The binder covers a patch on a methyltransferase from a Gammaproteobacteria bacterium: one face of a helix, a nearby loop leading into a shorter helix, and the start of a strand. The patch mixes hydrophobic side chains with a few charged ones. The binder is a nanobody, numbered sequentially along its chain, as is the target. All structures here are computed, and every binding outcome is a prediction from the modeled interface.

Target sequence: MDSIFKSSMVALKPGGIFGVVEHRANPGTDLEAMKSSGYVTEAHAIEVALKNGFELVAKSEINANSKDTKDHPKGVWTLPPRLRLDDVDREKYESIGESDRMTLLFRKPL

Starting nanobody: QVQLVETGGGLVQPGGSLRLSCTASGFTFSKKDMTWYRQAPGKQRELVAVILSDDGRTNYTDSVRGRFTISRDNTKNMVYLQMNSLKPEDTAVYYCNVSYSGSWGQGTQVTVSS

Computed backbone of the complex, before any changes:
């Protein structure tokens, strides 16, 4: 995540816009749990963006999924489209659908 | 052991103000980013505000931007949330948190009602 923000800061003109869609962890999820599960907290994404000089402009719930409990055996990859557990509880994971995602819009300052 | 104690909640009328306080211990406070979350009845906890440890940069969820102010006092190991122009939809239990921690305090109830 940090490298993407660094690269975007170099590539964007002042006032440039950068959108982020990420698998959203439950609030308070620690860094090791984020790494192992593939979910990222909104707080962490915003912290990294701010540290790289971006400002948060907007957020949207357009990619939200309230059915995602974020506690799956193979992390986010348990869910469609990956279904990493194959046939184990497949009906459960297909009914959840794709992960709950944050949608954030950042801007490089002028 | 991380410990977080929220205080300052209460009942206020719409348009009123409250200042929440959070006392933190069990970690090097000055080196950790701090957050405020809230949880309304029947809803999941949501991010309200972030304050960075390095230079005090802040960010806010859209619904509170311009009305709430997060701040910190590294000498007292405290983080604050000044809430102005309160609305009924701000009614929730408010929690502070330290980045990358799975620990929560009891929270402090804020109720905005006429």
């Amino acid at each position: 995540m940090d490298s993407i923000f660094k690269s975007s800061m170099v590539a964007l003109k002042p006032g440039g816009i950068f959108g982020v869609v990420e698998h959203r962890a439950n609030p308070g999820t620690d860094l090791e749990a984020m790494k192992s599960s593939g979910y990222v907290t909104e707080a962490h994404a915003i912290e990294v963006a701010l540290k790289n000089g971006f400002e948060l402009v907007a957020k949207s719930e357009i990619n939200a999924n309230s059915k995602d409990t974020k506690d799956h055996p193979k992390g986010v990859w348990t869910l469609p489209p990956r279904l990493r557990l194959d046939d184990v509880d497949r009906e459960k994971y297909e009914s959840i659908g794709e992960s709950d995602r944050m949608t954030l819009l950042f801007r490089k300052p002028l | 052991q991380v410990q977080l104690v929220e205080t300052g909640g209460g009942l206020v009328q719409p348009g009123g103000s409250l200042r929440l306080s959070c006392t933190a211990s069990g970690f090097t406070f000055s080196k950790k980013d701090m957050t405020w979350y809230r949880q309304a009845p029947g809803k999941q906890r949501e991010l309200v505000a972030v304050i960075l440890s390095d230079d005090g940069r802040t960010n806010y969820t859209d619904s509170v931007r311009g009305r709430f102010t997060i701040s910190r006092d590294n000498t007292k190991n405290m983080v604050y949330l000044q809430m102005n122009s309160l609305k009924p939809e701000d009614t929730a239990v408010y929690y502070c948190n330290v980045s990358y921690s799975g620990s929560w305090g009891q929270g402090t109830q804020v109720t905005v009602s006429s």

At the outset, the nanobody's CDR loops gather around the target helix bearing His44, Glu47, Leu50 and Lys51, while its framework rests on the target's Pro27, Gly28 and Ala43. Each trial mutates the incumbent, the best design so far, and is compared with it.

## Trial 1: Position 102

The Gly102 to Arg variant is predicted to bind the target worse. The binder's Gly102, in CDR3, only grazes target Gly28. The variant yields no reliable model of the complex, so we can only infer that a long side chain fits poorly beside this loop. The starting design stays.

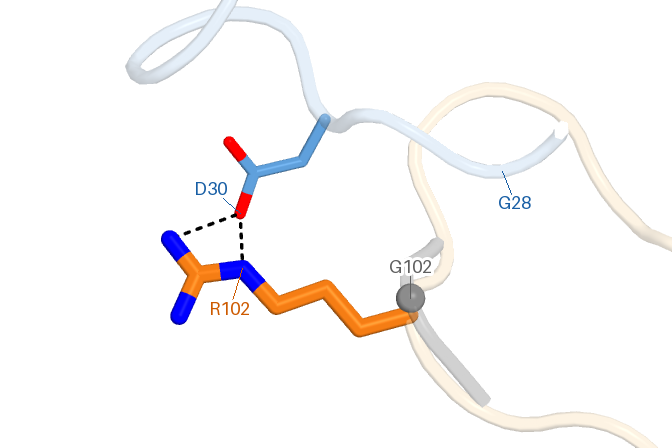
Gly102 to Arg near target Gly28 and Asp30, with the old residue gray, the new orange and the target blue. The close-ups each come from a single predicted structure, whose polar contacts are dashed; the text goes by what most predictions agree on, which may be fewer bonds.

## Trial 2: Positions 57 and 97

For Arg57 to Gly with Asn97 to Arg, the computed verdict is detrimental. The binder's Arg57, in CDR2, hydrogen-bonds to the backbone of target Leu50, which a glycine has no side chain to do. Its Asn97, in CDR3, has no lasting contact. No trustworthy pose emerges, either mutation could be responsible, and both are dropped.

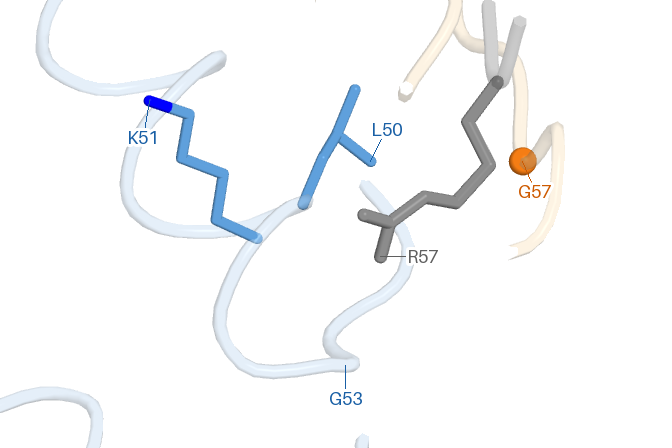
Arg57 to Gly beside target Leu50, Lys51 and Gly53.

## Trial 3: Position 59

When it comes to Asn59 to Tyr, predicted binding gets better. This CDR2 position lies against target Ile46 and Leu56 before and after. The aromatic ring plausibly covers these hydrophobic side chains more fully, although it finds no new partner. Tyr59 joins the incumbent.

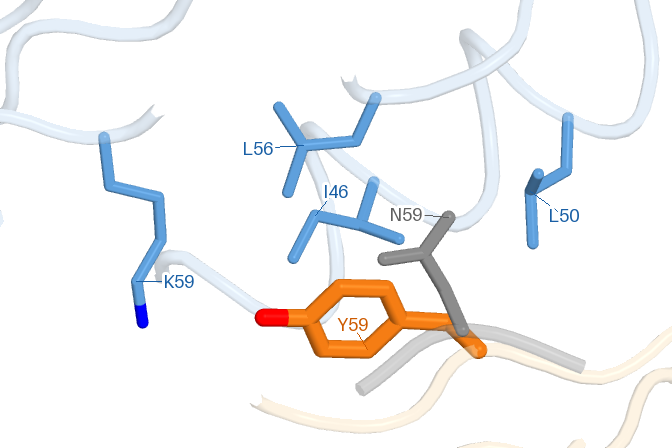
Asn59 to Tyr among target Ile46, Leu50 and Leu56.

## Trial 4: Position 100

Predicted affinity after Tyr100 to Arg is sharply reduced. The binder's Tyr100, in CDR3, nestles against target Asp30, Leu31, Met34 and His44, and hydrogen-bonds to the histidine. The variant cannot be placed with confidence. With the rest of this binder as it stands, arginine apparently cannot make up for the ring, and the tyrosine stays.

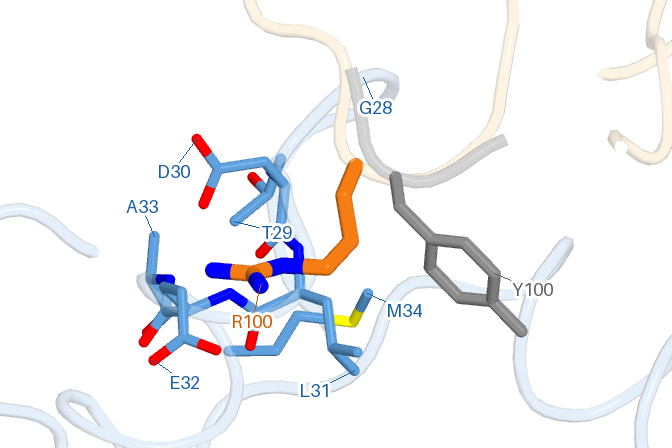
Tyr100 to Arg, laid onto the incumbent's pose, near target Asp30, Leu31 and Met34.

## Trial 5: Positions 54, 99 and 100

Together, Asp54 to Asn, Ser99 to Ile and Tyr100 to Arg strengthen predicted binding. In CDR3, Ile99 trades the serine's hydrogen bond to target Glu47 for packing against Ala43, His44 and Glu47. Arg100 still lies along target Leu31, Met34 and His44. It gives up the hydrogen bond to His44 but gains a backbone hydrogen bond with Leu31 and a salt bridge to Glu47, at the price of approaching the positive Lys51.

In CDR2, position 54 loses a faint contact with target Lys51, and Arg57 now leans on target Leu50. The binder's Val50 leaves target Glu47, and its Gly102 loses a backbone hydrogen bond with target Gly28.

The arginine that was so costly alone thus works in company. Perhaps Ile99 supplies packing and frees the glutamate for a new partner, but its role is not isolated. All three mutations carry forward.

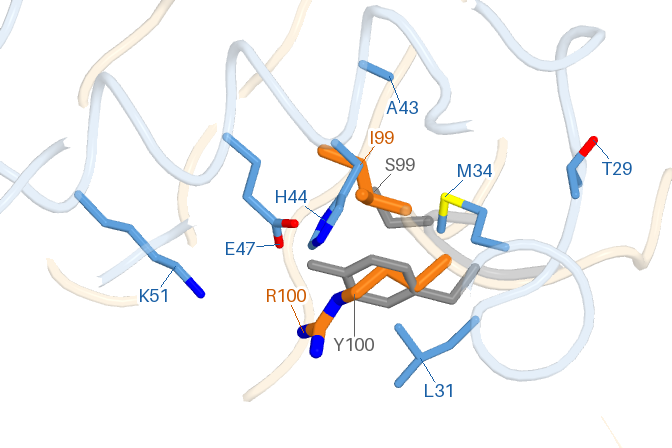
Tyr100 to Arg and Ser99 to Ile against target Leu31, Met34, His44 and Glu47.

## Trial 6: Positions 50 and 100

With Val50 to Ser and Arg100 to Ile, expected affinity is greatly worsened. The binder's Val50, in CDR2, only brushes target Leu50, whereas Arg100 holds the salt bridge to target Glu47 that isoleucine cannot form. That loss is a likely cause, but without a dependable pose the serine may share the blame. Neither is kept.

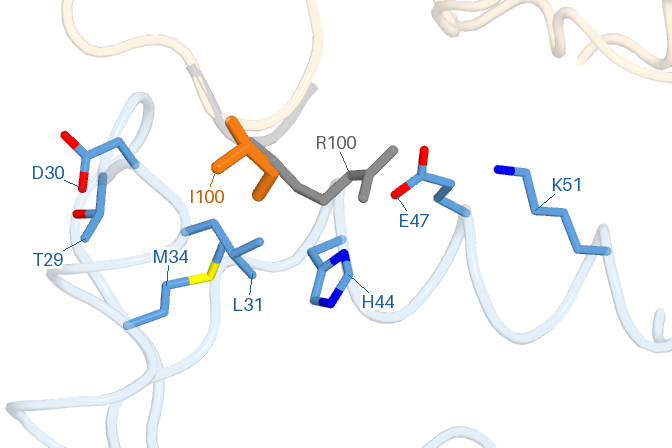
Arg100 to Ile, laid onto the incumbent's pose, near target Leu31, His44 and Glu47.

## Trial 7: Position 33

The Asp33 to Tyr variant is predicted to bind far worse. The binder's Asp33, in CDR1, forms a salt bridge with target Lys51 despite lying against the like-charged Glu47. Tyrosine removes the charge and adds bulk, and no convincing complex results. The salt bridge seems worth the nearby repulsion, and Asp33 remains.

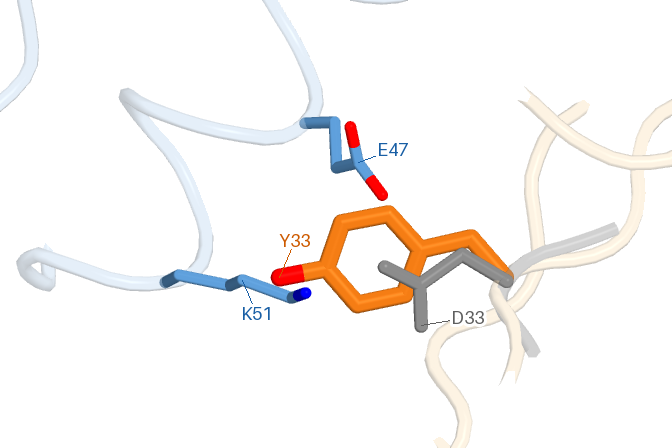
Asp33 to Tyr, laid onto the incumbent's pose, beside target Glu47 and Lys51.

## Trial 8: Positions 35 and 99

The computed verdict on Thr35 to Arg with Ile99 to Tyr is strongly detrimental. The binder's Thr35, in CDR1, just reaches target Ala43, and Ile99 sits against that same alanine. Two larger side chains may crowd the helix, though there is no reliable model to confirm it. The incumbent stands.

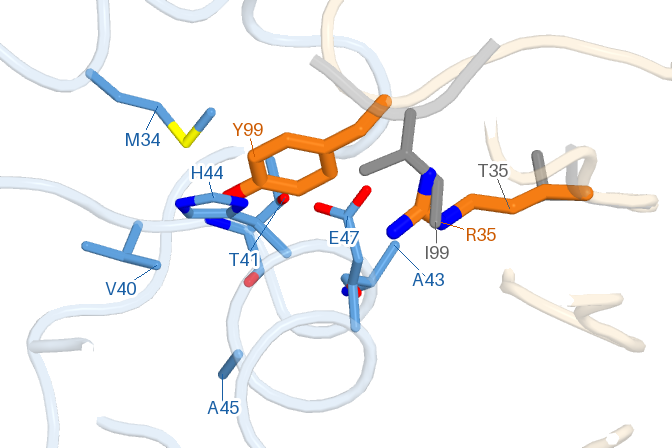
Ile99 to Tyr and Thr35 to Arg, laid onto the incumbent's pose, near target Ala43, His44 and Glu47.

## Trial 9: Positions 55 and 56

With Asp55 to Asn and Gly56 to Ser, modeled binding gets better. Neither CDR2 position holds a steady contact, before or after. Nearby, however, the binder's Val50 now packs against target Leu50, and its Arg57 against target Gly53. The effect is presumably indirect, through the loop's shape or charge. Both mutations are adopted.

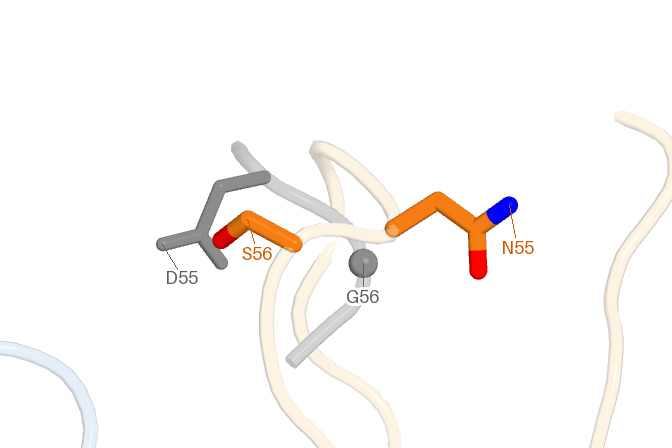
Asp55 to Asn and Gly56 to Ser, with the old binder laid onto the new pose and no target residue close enough to draw.

## Trial 10: Positions 32 and 59

Predicted affinity after Lys32 to Arg and Tyr59 to Asn is improved. Position 32, in CDR1, makes no lasting contact with either side chain. The restored Asn59 meets target Ile46 and Leu56 just as the tyrosine does, and the binder's Leu52 gains contact with target Glu47. These contacts do little to explain the gain, but the ring at 59 is evidently dispensable here. This variant becomes the incumbent.

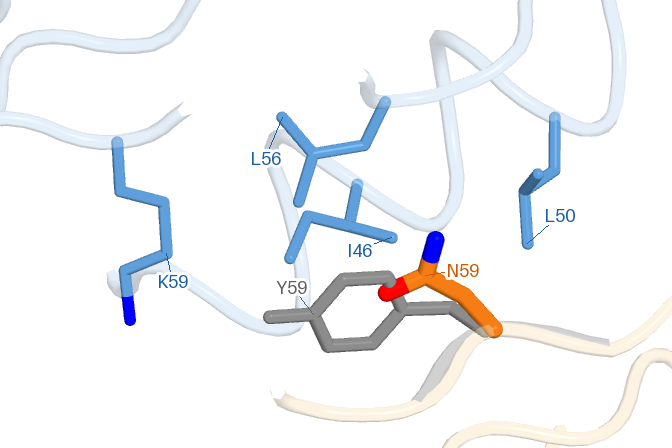
Tyr59 to Asn among target Ile46, Leu50 and Leu56.

## Trial 11: Position 33

On the new incumbent, Asp33 to Tyr greatly weakens predicted binding. This time there is a pose to inspect: the tyrosine touches target Glu47, but the salt bridge to Lys51 is gone. The binder's Arg57 gains a hydrogen bond to the backbone of that lysine, while its Ile99 slips off target His44. The result again suggests that the charge pair matters, and Asp33 is retained.

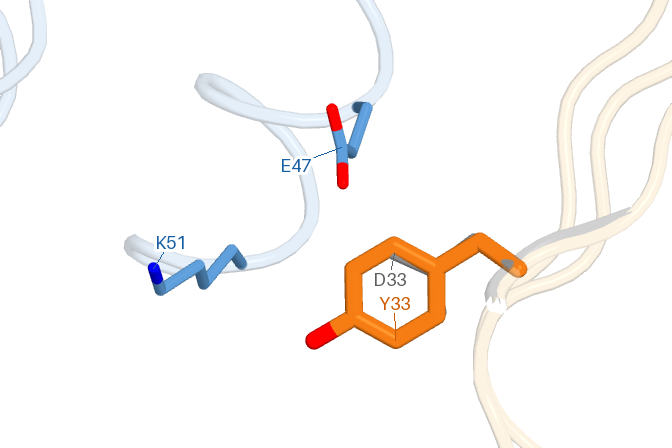
Asp33 to Tyr beside target Glu47 and Lys51.

## Trial 12: Positions 35, 57 and 99

With Thr35 to Tyr, Arg57 to Phe and Ile99 to Lys, expected affinity is much worse. The incumbent's Arg57 hydrogen-bonds to the backbone of target Leu50 and Phe54, where the helix ends, and phenylalanine has no side-chain donor to replace it. The other mutations put bulk and charge near target Ala43. No credible pose separates these effects, and all three are discarded.

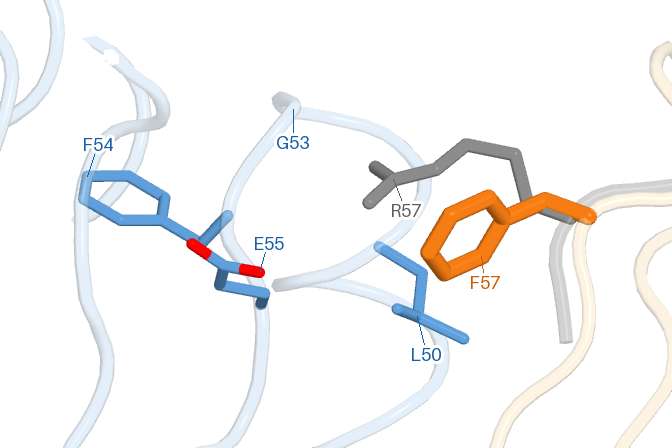
Arg57 to Phe, laid onto the incumbent's pose, near target Leu50, Gly53 and Phe54.

## Trial 13: Positions 99 and 100

The variant with Ile99 to Ser and Arg100 to Phe is predicted to bind far worse. Ser99 recovers its hydrogen bond to target Glu47 but loses the isoleucine's packing. Phe100 covers target Leu31, Met34 and His44 without the salt bridge or the backbone bond to Leu31. The binder's Gly102 bonds to target Gly28 again, but its Arg45 leaves target Pro27 and its Asn59 leaves target Ile46. Covering the hydrophobic patch seems insufficient by itself, and the incumbent holds.

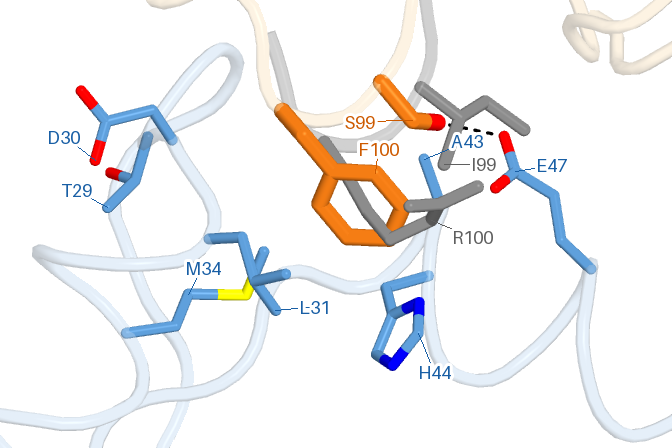
Arg100 to Phe and Ile99 to Ser against target Leu31, Met34, His44 and Glu47.

## Trial 14: Positions 57, 100 and 101

For Arg57 to Leu, Arg100 to Phe and Ser101 to Gly, the computed verdict is heavily detrimental. Both arginines give way to side chains that cannot hydrogen-bond, and CDR3 loses a serine that skims target Gly28, Thr29 and Asp30. The lost polar contacts are a reasonable suspect, but the pose is too uncertain to say. None is kept.

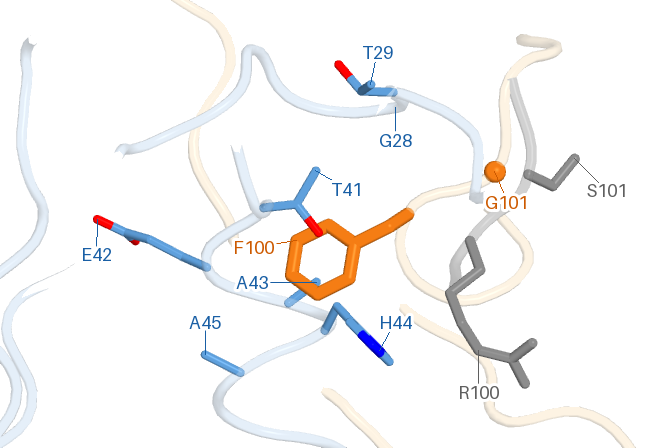
Arg100 to Phe and Ser101 to Gly, laid onto the incumbent's pose, near target Gly28, Thr29 and His44.

## Trial 15: Positions 52 and 57

When it comes to Leu52 to Ile with Arg57 to Tyr, predicted binding gets much worse. The binder's Leu52, in CDR2, rests across target Glu47, Leu50 and Lys51. Isoleucine branches nearer the backbone and may fit differently, while tyrosine is unlikely to reproduce the arginine's backbone bonds. No reliable pose settles the question, and the incumbent stays.

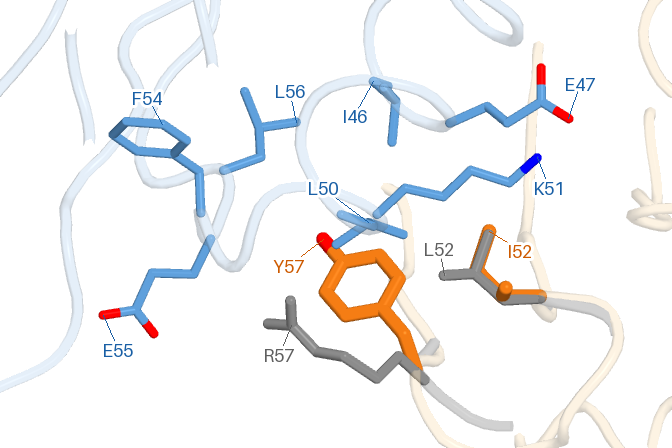
Arg57 to Tyr and Leu52 to Ile, laid onto the incumbent's pose, near target Glu47, Leu50, Lys51 and Phe54.

## Trial 16: Positions 99 and 100

Predicted affinity after Ile99 to Val and Arg100 to Lys is essentially unchanged. Val99 meets the same target residues as the isoleucine, and Lys100 preserves the arginine's contacts, including the salt bridge to target Glu47. What seems to count is a branched hydrophobic residue beside a long positive one. With no clear gain, the incumbent remains.

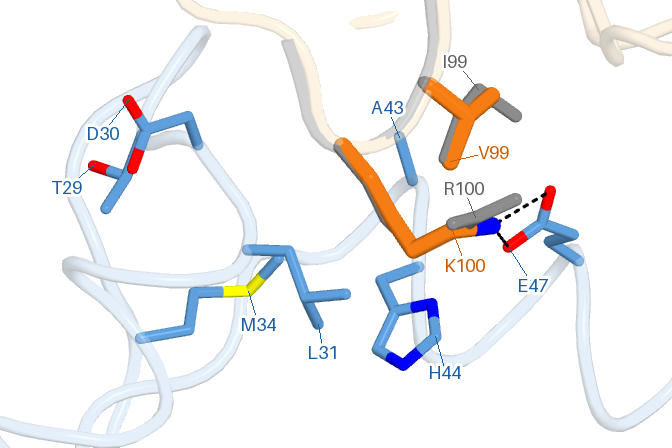
Arg100 to Lys and Ile99 to Val against target Leu31, Met34, His44 and Glu47.

## Trial 17: Positions 33, 100 and 102

Together, Asp33 to Asn, Arg100 to Glu and Gly102 to Ser weaken predicted binding. Asn33 hydrogen-bonds to target Glu47 but loses the salt bridge to Lys51. Glu100 keeps touching target Met34 but abandons Glu47, hydrogen-bonding instead to Thr41 and the backbone of Gly28. Ser102 adds a backbone bond with that glycine. The new hydrogen bonds apparently do not repay two lost salt bridges, and the variant is set aside.

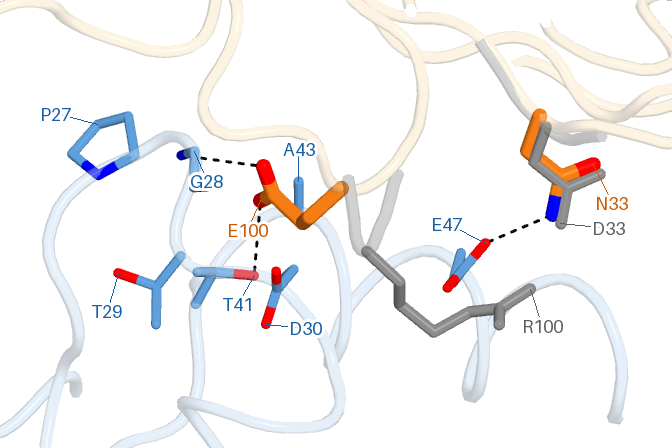
Arg100 to Glu and Asp33 to Asn near target Gly28, Thr41 and Glu47.

## What this target wants

The best design overall comes from trial 10 and is predicted to bind far better than the start. It carries Lys32 to Arg, Asp54 to Asn, Asp55 to Asn, Gly56 to Ser, Ser99 to Ile and Tyr100 to Arg.

Final nanobody: QVQLVETGGGLVQPGGSLRLSCTASGFTFSKRDMTWYRQAPGKQRELVAVILSNNSRTNYTDSVRGRFTISRDNTKNMVYLQMNSLKPEDTAVYYCNVIRSGSWGQGTQVTVSS

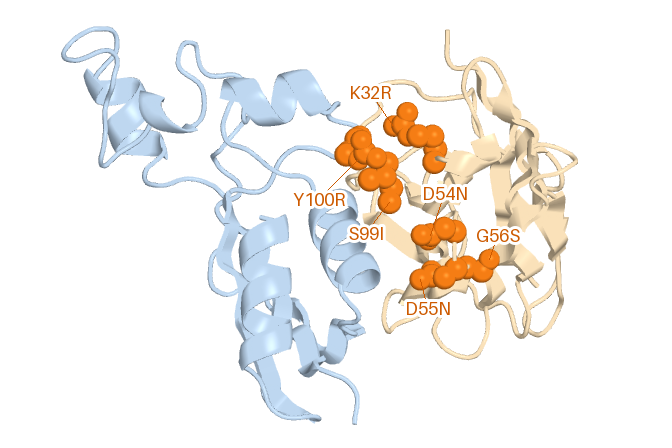
The final complex, with the target pale blue, the binder pale orange and side chains that differ from the start as orange spheres.

The predictions favor a binder that answers both charges on the target helix: Asp33 for target Lys51, and arginine or lysine at 100 for target Glu47. That long side chain also covers target Leu31, Met34 and His44, and is favored in designs with isoleucine or valine at 99 against the helix.

In CDR2, they favor Arg57 bonding to the target backbone at the helix's end, and Leu52 across the helix. Every replacement of Arg57 fares worse, though none is tested alone. Position 59 accepts asparagine or tyrosine over target Ile46 and Leu56. The untested framework residues Tyr37, Arg45 and Trp104 surround target Pro27, and the binder's Leu47 rests on target Ala43.

The predictions disfavor giving up either salt bridge, placing arginine at 102, and, less certainly, adding bulk at 35 and 99. Above all, they favor choosing positions 99 and 100 as a pair, since the same arginine can appear in a worse design or a better one depending on the mutations that accompany it.